The starting design is a 124-residue nanobody directed at a DUF2188 domain-containing protein from Hyphomicrobiales.

Target: MVTVQSGRHTYYVVQSFSLADGGYVMDKPIEARSEEAALAAARRLAVTKAVTLAFSRAGDPATGEFDGAVLIFSNGELPEELAGALGV

Starting design: QVQLQESGGGLVQPGGSLRLSCAASGFTFSDYWMSWVRQAPGEGREWVSDISKPGKDKFYADSVKGRFTIARDNVKNTLYLLMDSLKSDDTAVYYCARTKHPLFLLGFGPADHWGQGTQVTVSS

Folding the sequences together gives this model.
């Protein structure tokens, strides 16, 4: 299969952060193939990163319309407003 | 209507400093996360920094860590980016953006509104 069907897809993202003076330094996000791959990558990064999240988002890349993130994994102390946005 | 207007760009030598401003109107500024995003010639947009609604939590791309500081003044409805130790790689048009989702800081998710941008050029 060389084409992706039109419509909505679920994307899996791993996002990590390091602490620095004056805030968080956000690493480049990693797109994972599946929930399981996102969880595995996030657990690995959590060993060395101050904050690591894995989440999914369903949406349509052709229109740019995406649902809110659904948390899969979190490790480390989240900033207060980010934790609130995630519902934790 | 929502308006975002950047200013403060210009030509500066390597190692120099600039302070960008973004005047916001047409919405309740303090209700939104705000972002700086830049675009170098011939490249895609690169997220630079985010700031939370009250300005407490600040987030930076690795490429600018330790050199750039984001700030906001919710009384004056103004977003700022203080850029120190500028390098030629920082040459870009810098955009102020209002963001919907702090987790997808412009790598995948769009800001819902953008300014017109201000040019920063770092050259000797």
């Amino acid at each position: 299969m060389v084409t992706v069907q039109s419509g909505r897809h679920t994307y899996y993202v791993v996002q990590s952060f390091s602490l620095a003076d004056g805030g968080y330094v956000m690493d480049k996000p990693i797109e994972a193939r599946s929930e399981e791959a996102a969880l595995a990558a996030a657990r690995r990064l959590a060993v060395t990163k101050a904050v690591t999240l894995a989440f999914s988002r369903a949406g349509d890349p052709a229109t740019g319309e995406f649902d809110g993130a659904v948390l899969i994994f979190s490790n480390g102390e989240l900033p207060e407003e980010l934790a609130g946005a995630l519902g934790v | 209507q929502v308006q975002l207007q950047e200013s403060g760009g210009g030509l500066v030598q390597p190692g120099g400093s600039l302070r960008l401003s973004c005047a916001a109107s047409g919405f309740t500024f303090s209700d939104y996360w705000m972002s700086w995003v830049r675009q170098a010639p011939g490249e895609g947009r690169e997220w630079v920094s985010d700031i939370s609604k009250p300005g407490k939590d600040k987030f930076y791309a690795d490429s600018v860590k330790g050199r750039f500081t984001i700030a906001r003044d919710n009384v004056k409805n103004t977003l700022y980016l203080l850029m120190d130790s500028l390098k030629s790689d920082d040459t870009a048009v810098y955009y102020c953006a209002r963001t919907k989702h702090p987790l997808f800081l412009l790598g995948f998710g769009p800001a819902d509104h953008w300014g017109q941008g201000t040019q920063v050029t770092v050259s000797s």

All structures and outcomes here are computed, not measured. Numbering is sequential along each chain, with no antibody scheme, and residues are the binder's unless identified as the target's.

K58 and Y60 pair their backbones with a target strand, at Y24 and M26. Between them, F59 nestles among target F17, Y24, P79 and L82. W33 of CDR1 and S52 and P54 of CDR2 gather around target E81, on a helix, while CDR3 reaches target residues including F55, L82 and A85. Each mutant is made from and compared with the template, the best design so far.

Q: D57 in CDR2 rests against target P79, and F104 in CDR3 has no consistent partner. Is the D57Y, F104L mutant predicted to bind worse than the template?

A: Yes, worse, so the starting design stays. The mutant cannot be placed reliably on the target, and neither substitution can be blamed alone.

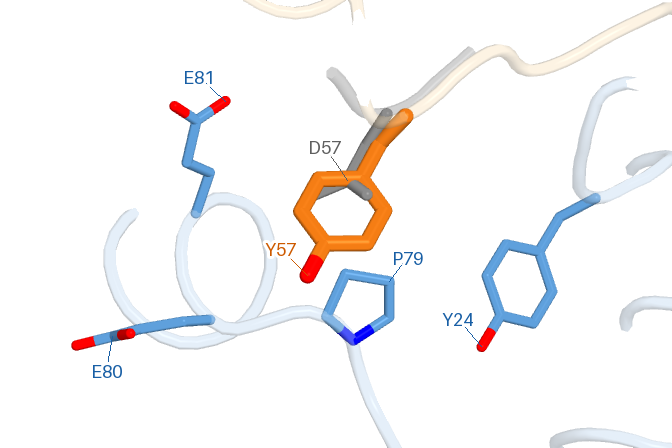
D57Y near target Y24, P79, E80 and E81, with the old side chain gray, the new one orange and target residues blue. Dashes in these pictures mark polar contacts in a single prediction; a bond that most other predictions lack is treated as absent in the text.

Q: P54 lies against target E81, and F108 in CDR3 grazes target E31. Does P54Y with F108P improve predicted binding?

A: Yes, and this mutant becomes the template. Y54 still touches target E81 and adds a backbone hydrogen bond to it, while P108 has no lasting contact. S52 and the K56 backbone also gain hydrogen bonds to that glutamate, and H101 leaves target R57. Better bonding around the carboxylate may explain the gain, though the credit cannot be divided between the substitutions.

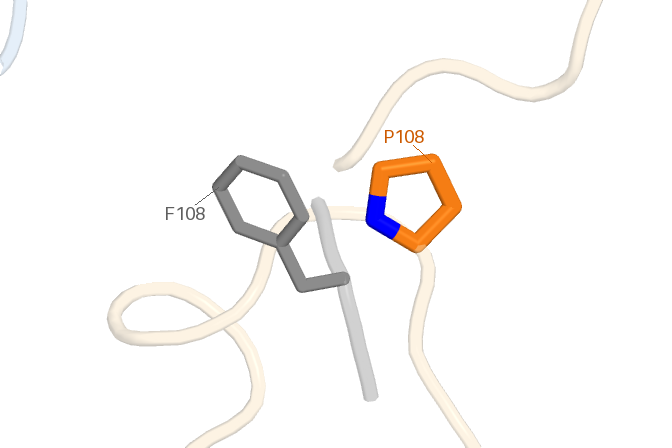
F108P, with the old binder laid onto the new pose and no target residue close enough to draw.

Q: G55 in CDR2 skims target E81, while D57 touches target P79 and hydrogen-bonds to the backbone of target E80 and E81. Is predicted binding weaker or stronger with G55E and D57Y?

A: Much weaker, with no dependable placement. G55E removes a flexible glycine and adds negative charge near a target glutamate, while D57Y removes a compact hydrogen-bond acceptor. Either could be costly.

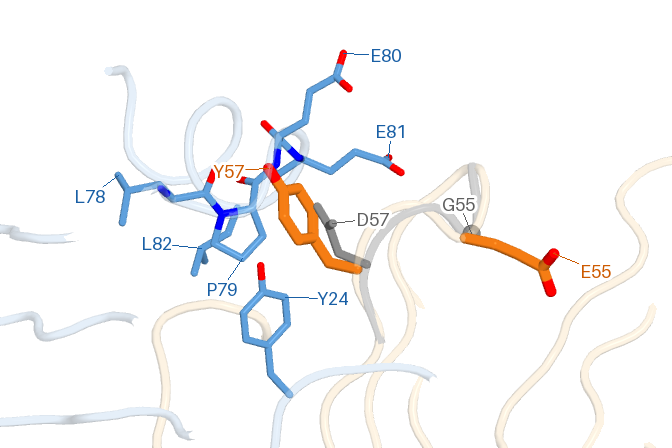
G55E and D57Y laid onto the template's pose, near target P79, E80, E81 and L82.

Q: F59 contacts target F17, Y24, P79 and L82, and F104 now lies against target F17, M26 and L82. Is the F59M, F104Y mutant expected to bind worse than the template?

A: Yes, far worse, and its position is uncertain. Both phenylalanines cover a largely hydrophobic patch, where losing a ring or burying a hydroxyl could hurt.

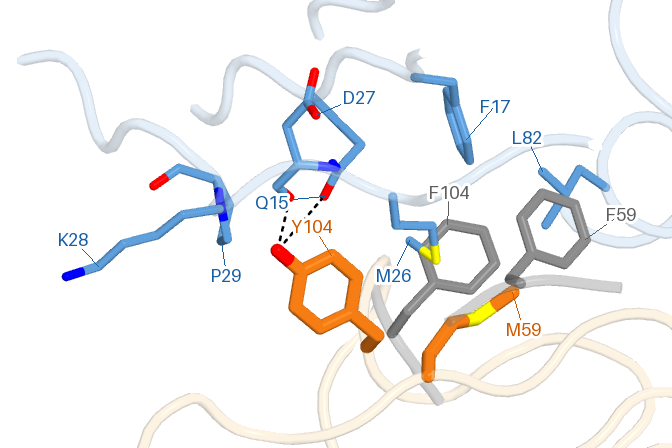
F59M and F104Y, with target residues including Q15, F17, M26 and L82.

Q: S52 sits against target E81 and hydrogen-bonds to it. Does S52N improve modelled binding?

A: No, it is a large regression, without a trustworthy bound structure. Asparagine can also donate hydrogen bonds, but its larger amide probably fits poorly where the short hydroxyl sits.

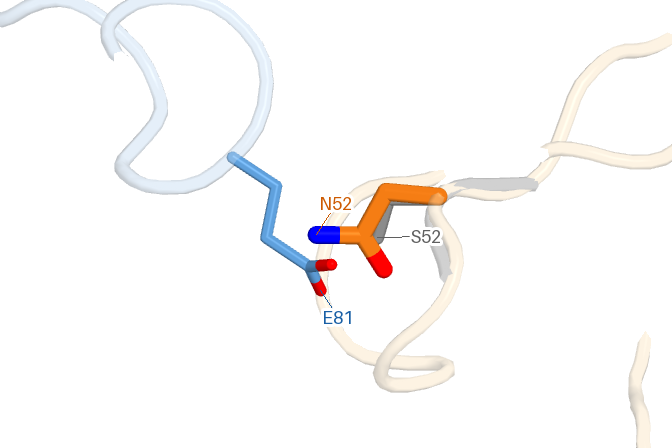
S52N laid onto the template's pose beside target E81.

Q: S52Y replaces the same serine, bonded to target E81, with an aromatic residue. Is the expected binding weaker or stronger?

A: Much weaker, and again no clear arrangement emerges. Tyrosine keeps a hydroxyl but holds it far from the backbone, which suggests that reach and size matter here.

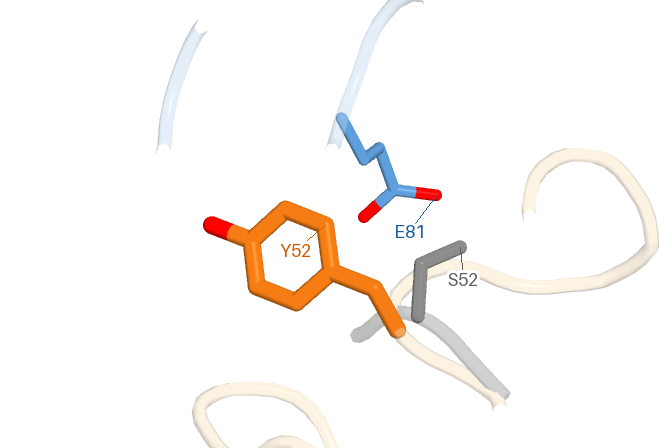
S52Y overlaid on the template's pose, with target E81.

Q: F59L changes only the ring seated among target F17, Y24, P79 and L82. Is this mutant predicted to bind worse than the template?

A: Yes, far worse, with no reliable fit to inspect. Hydrophobic character alone seems insufficient: branched leucine probably cannot cover the surface that a broad, flat ring does.

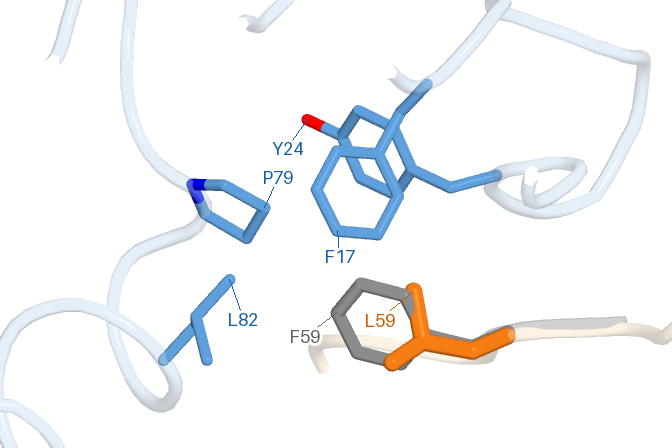
F59L laid onto the template's pose among target F17, Y24, P79 and L82.

Q: K53 in CDR2 hydrogen-bonds to target E81 through its backbone. Does K53Y improve computed binding?

A: No, it falls sharply, and the binder's placement is unresolved. A backbone bond does not explain this, since tyrosine could make it too. Lysine's positive charge may suit the acidic neighborhood, or the ring may distort the loop.

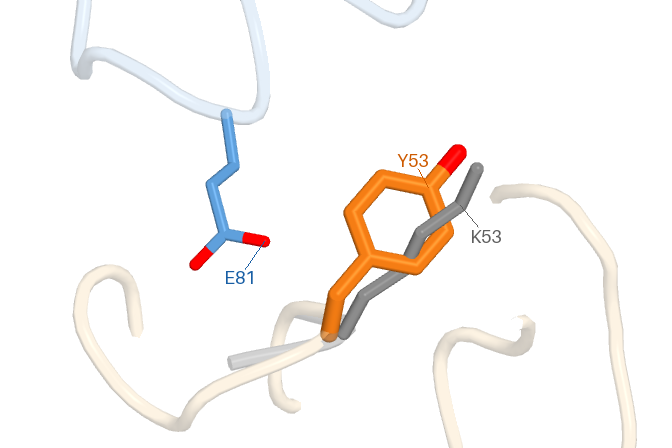
K53Y overlaid on the template's pose near target E81.

Q: H101 in CDR3 has no persistent target contact in the template. Weaker or stronger: the predicted binding with H101K?

A: Stronger, and H101K is carried forward. K101 only brushes target A85, and D57 loses its bond to the backbone of target E80, so the contacts do not explain the gain. Longer-range attraction to the target's acidic residues is one possibility.

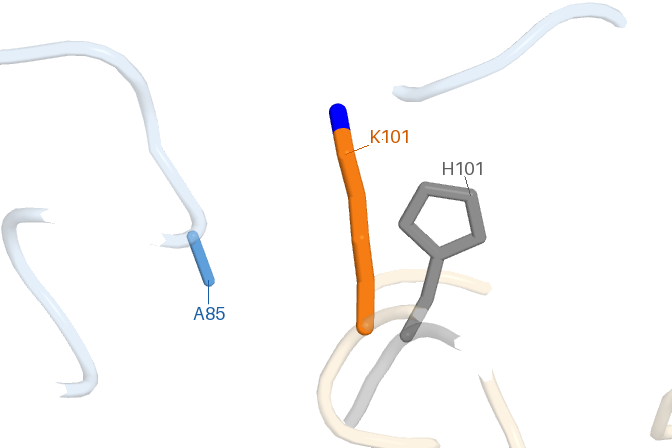
H101K beside target A85.

Q: D57 touches target P79 and bonds to the backbone of target E81 and L82, despite that glutamate's like charge. Is the D57L mutant expected to bind worse than the template?

A: Yes, worse. L57 lies against target P79, E81 and L82, and the binder shifts. New contacts appear, including a hydrogen bond from K65 to the backbone of target M26, but Y54 no longer leans on target E81 and K56 loses its salt bridge to target E80. The added packing apparently cannot replace the polar interactions.

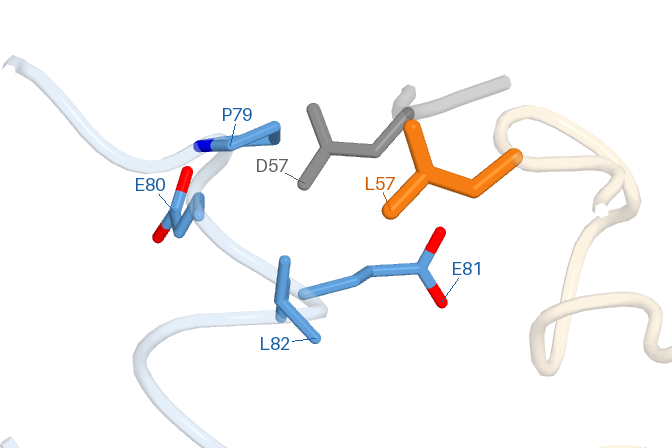
D57L with target P79, E80, E81 and L82.

Q: D57S puts a small, neutral, polar residue in place of that aspartate, by target P79 and the helix backbone. Does it improve predicted binding?

A: No, it is a large regression, with no convincing bound arrangement. Serine may be too short to reach the backbone amides at the start of the target helix, a setting that often suits aspartate.

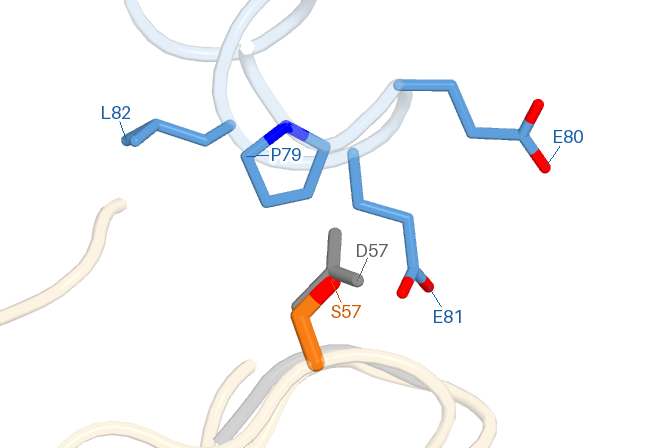
D57S near target P79, E80, E81 and L82.

Q: D57 bonds to the target helix's backbone, and G107 in CDR3 lightly touches target R57. Is modelled binding weaker or stronger with D57N and G107D?

A: Much weaker. N57 stays against target P79 and hydrogen-bonds to target E81, but the bonds to the helix backbone are gone. D107 only grazes target R57, forming no salt bridge, and W33, Y54 and K56 also lose contacts. Losing the carboxylate at 57 or the flexibility at 107 could be responsible.

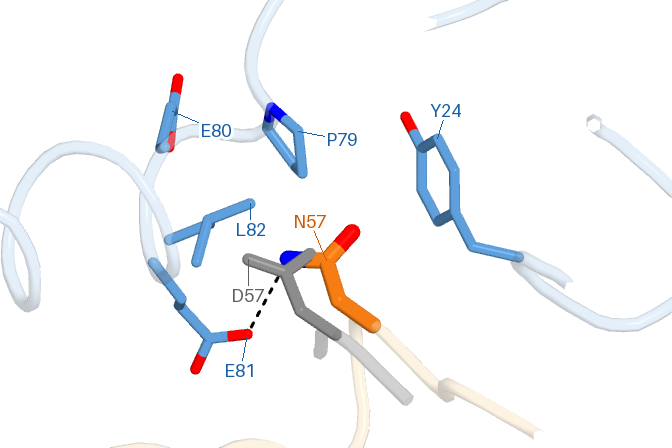
D57N with target Y24, P79, E80, E81 and L82.

Q: Y54 leans on target E81 and bonds to it through its own backbone. Is the Y54S mutant predicted to bind worse than the template?

A: No, it is better, and becomes the template. S54 keeps the backbone bond and adds a side-chain hydrogen bond to target E81. The F104 backbone gains a bond to target Q15, while W33 leaves target A85 and the K56 backbone releases target E81. A short hydroxyl probably serves the carboxylate better than a ring lying against it.

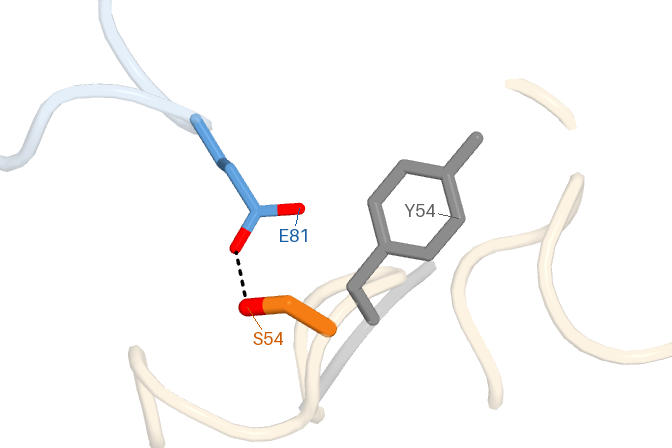
Y54S beside target E81.

Q: L105 in CDR3 now rests against target L86. Does L105I improve computed binding?

A: Yes, and L105I joins the template. I105 keeps target L86 and also reaches target F55, while W33 regains target A85. Isoleucine is the same size as leucine but branches nearer the backbone, so the gain probably comes from a closer match of shape.

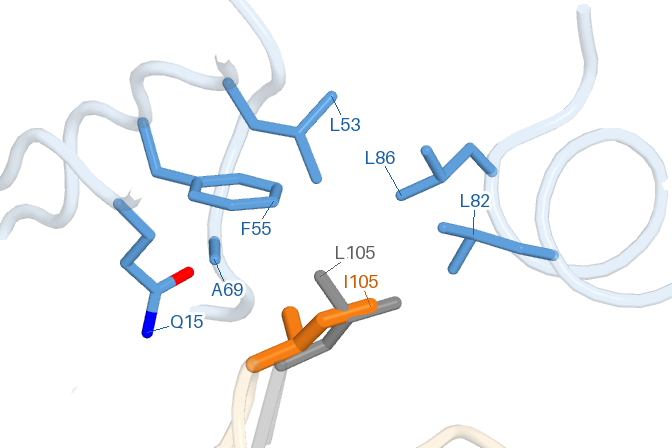
L105I among target residues including L53, F55, L82 and L86.

Q: S52 hydrogen-bonds to target E81, while F104 covers target F17, M26 and L82 and bonds through its backbone to target Q15. Is predicted binding weaker or stronger with S52Y and F104L?

A: Much weaker, and the complex is poorly defined. S52Y alone is very costly in an earlier template and could account for this, so the effect of F104L remains unknown.

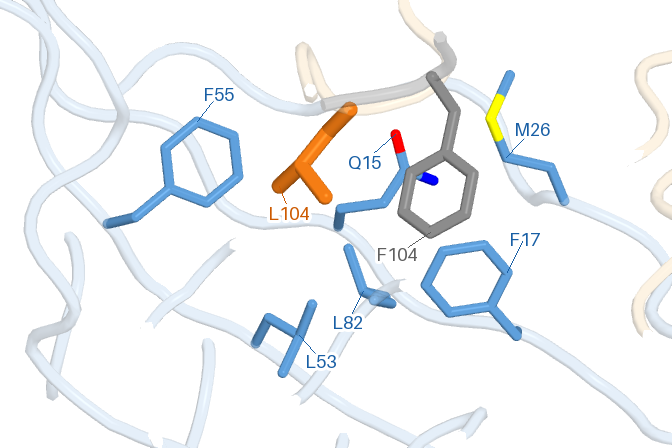
F104L with target residues including Q15, F17, M26 and L82.

Q: S52R swaps the serine bonded to target E81 for a positively charged residue. Is this mutant expected to bind worse than the template?

A: Yes, far worse, with no secure placement. Arginine often pairs well with glutamate, but like asparagine and tyrosine it is larger than serine. Limited room would explain all these results.

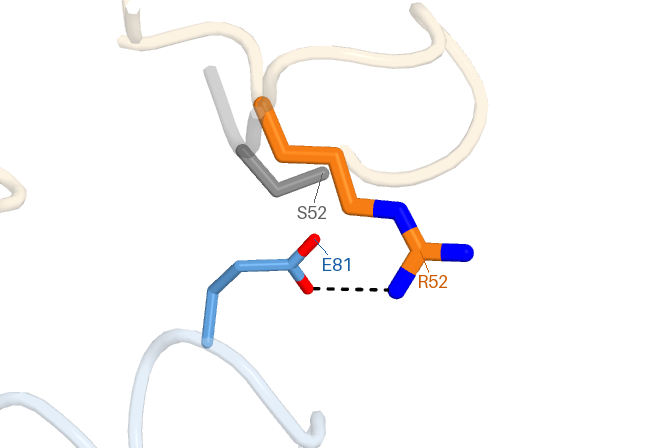
S52R beside target E81.

Q: L106 in CDR3 makes a backbone hydrogen bond to target R57. Does L106Y improve modelled binding?

A: No, it is a large regression. Y106 settles against target A69 and L86, but the bond to target R57 disappears and D62 no longer rests on target V25. Accommodating the ring may pull the loop out of position.

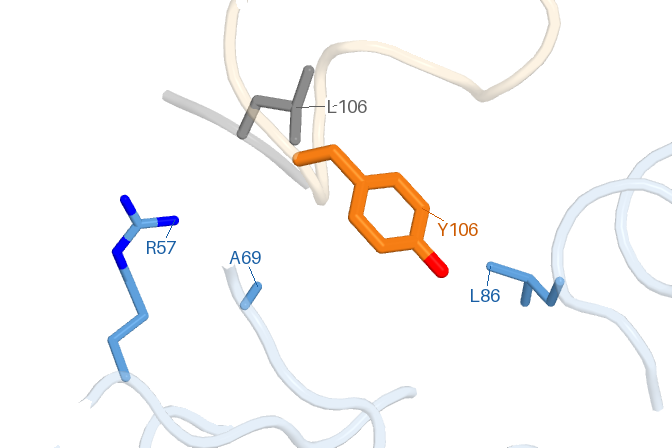
L106Y with target R57, A69 and L86.

The best design overall carries P54S, H101K, L105I and F108P. It is predicted to bind far better than the starting design, with a confidently modelled interface.

Final design: QVQLQESGGGLVQPGGSLRLSCAASGFTFSDYWMSWVRQAPGEGREWVSDISKSGKDKFYADSVKGRFTIARDNVKNTLYLLMDSLKSDDTAVYYCARTKKPLFILGPGPADHWGQGTQVTVSS

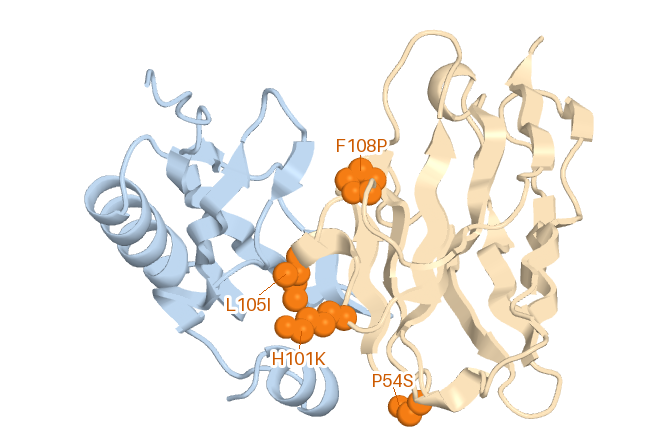
The whole final complex, with the target pale blue, the binder pale orange and the side chains that differ from the start as orange spheres.

The predictions favor a binder that surrounds target E81 with hydrogen-bond donors: short hydroxyls at 52 and 54, and the backbone at 53 and 54, with W33 alongside. Lysine is preferred to tyrosine at 53 and to histidine at 101, for reasons the contacts leave open. Aspartate is favored at 57 despite the nearby negative charge, perhaps for the bonds to the helix backbone seen in earlier templates.

On the hydrophobic patch around target F17 and L82, they favor phenylalanine at 59. F104 shares that patch, though it is never changed alone, and isoleucine at 105 extends the cover to target F55 and L86. Backbone hydrogen bonds complete the interface, from K58, Y60 and D62 to the target strand at Y24 and M26, from F104 to target Q15, and from L106 to target R57.

The predictions argue against enlarging S52, trading the F59 ring for an aliphatic chain, replacing D57, or putting tyrosine at 53 or 106. On this target, extra packing appears to be a poor exchange for a well-placed hydrogen bond.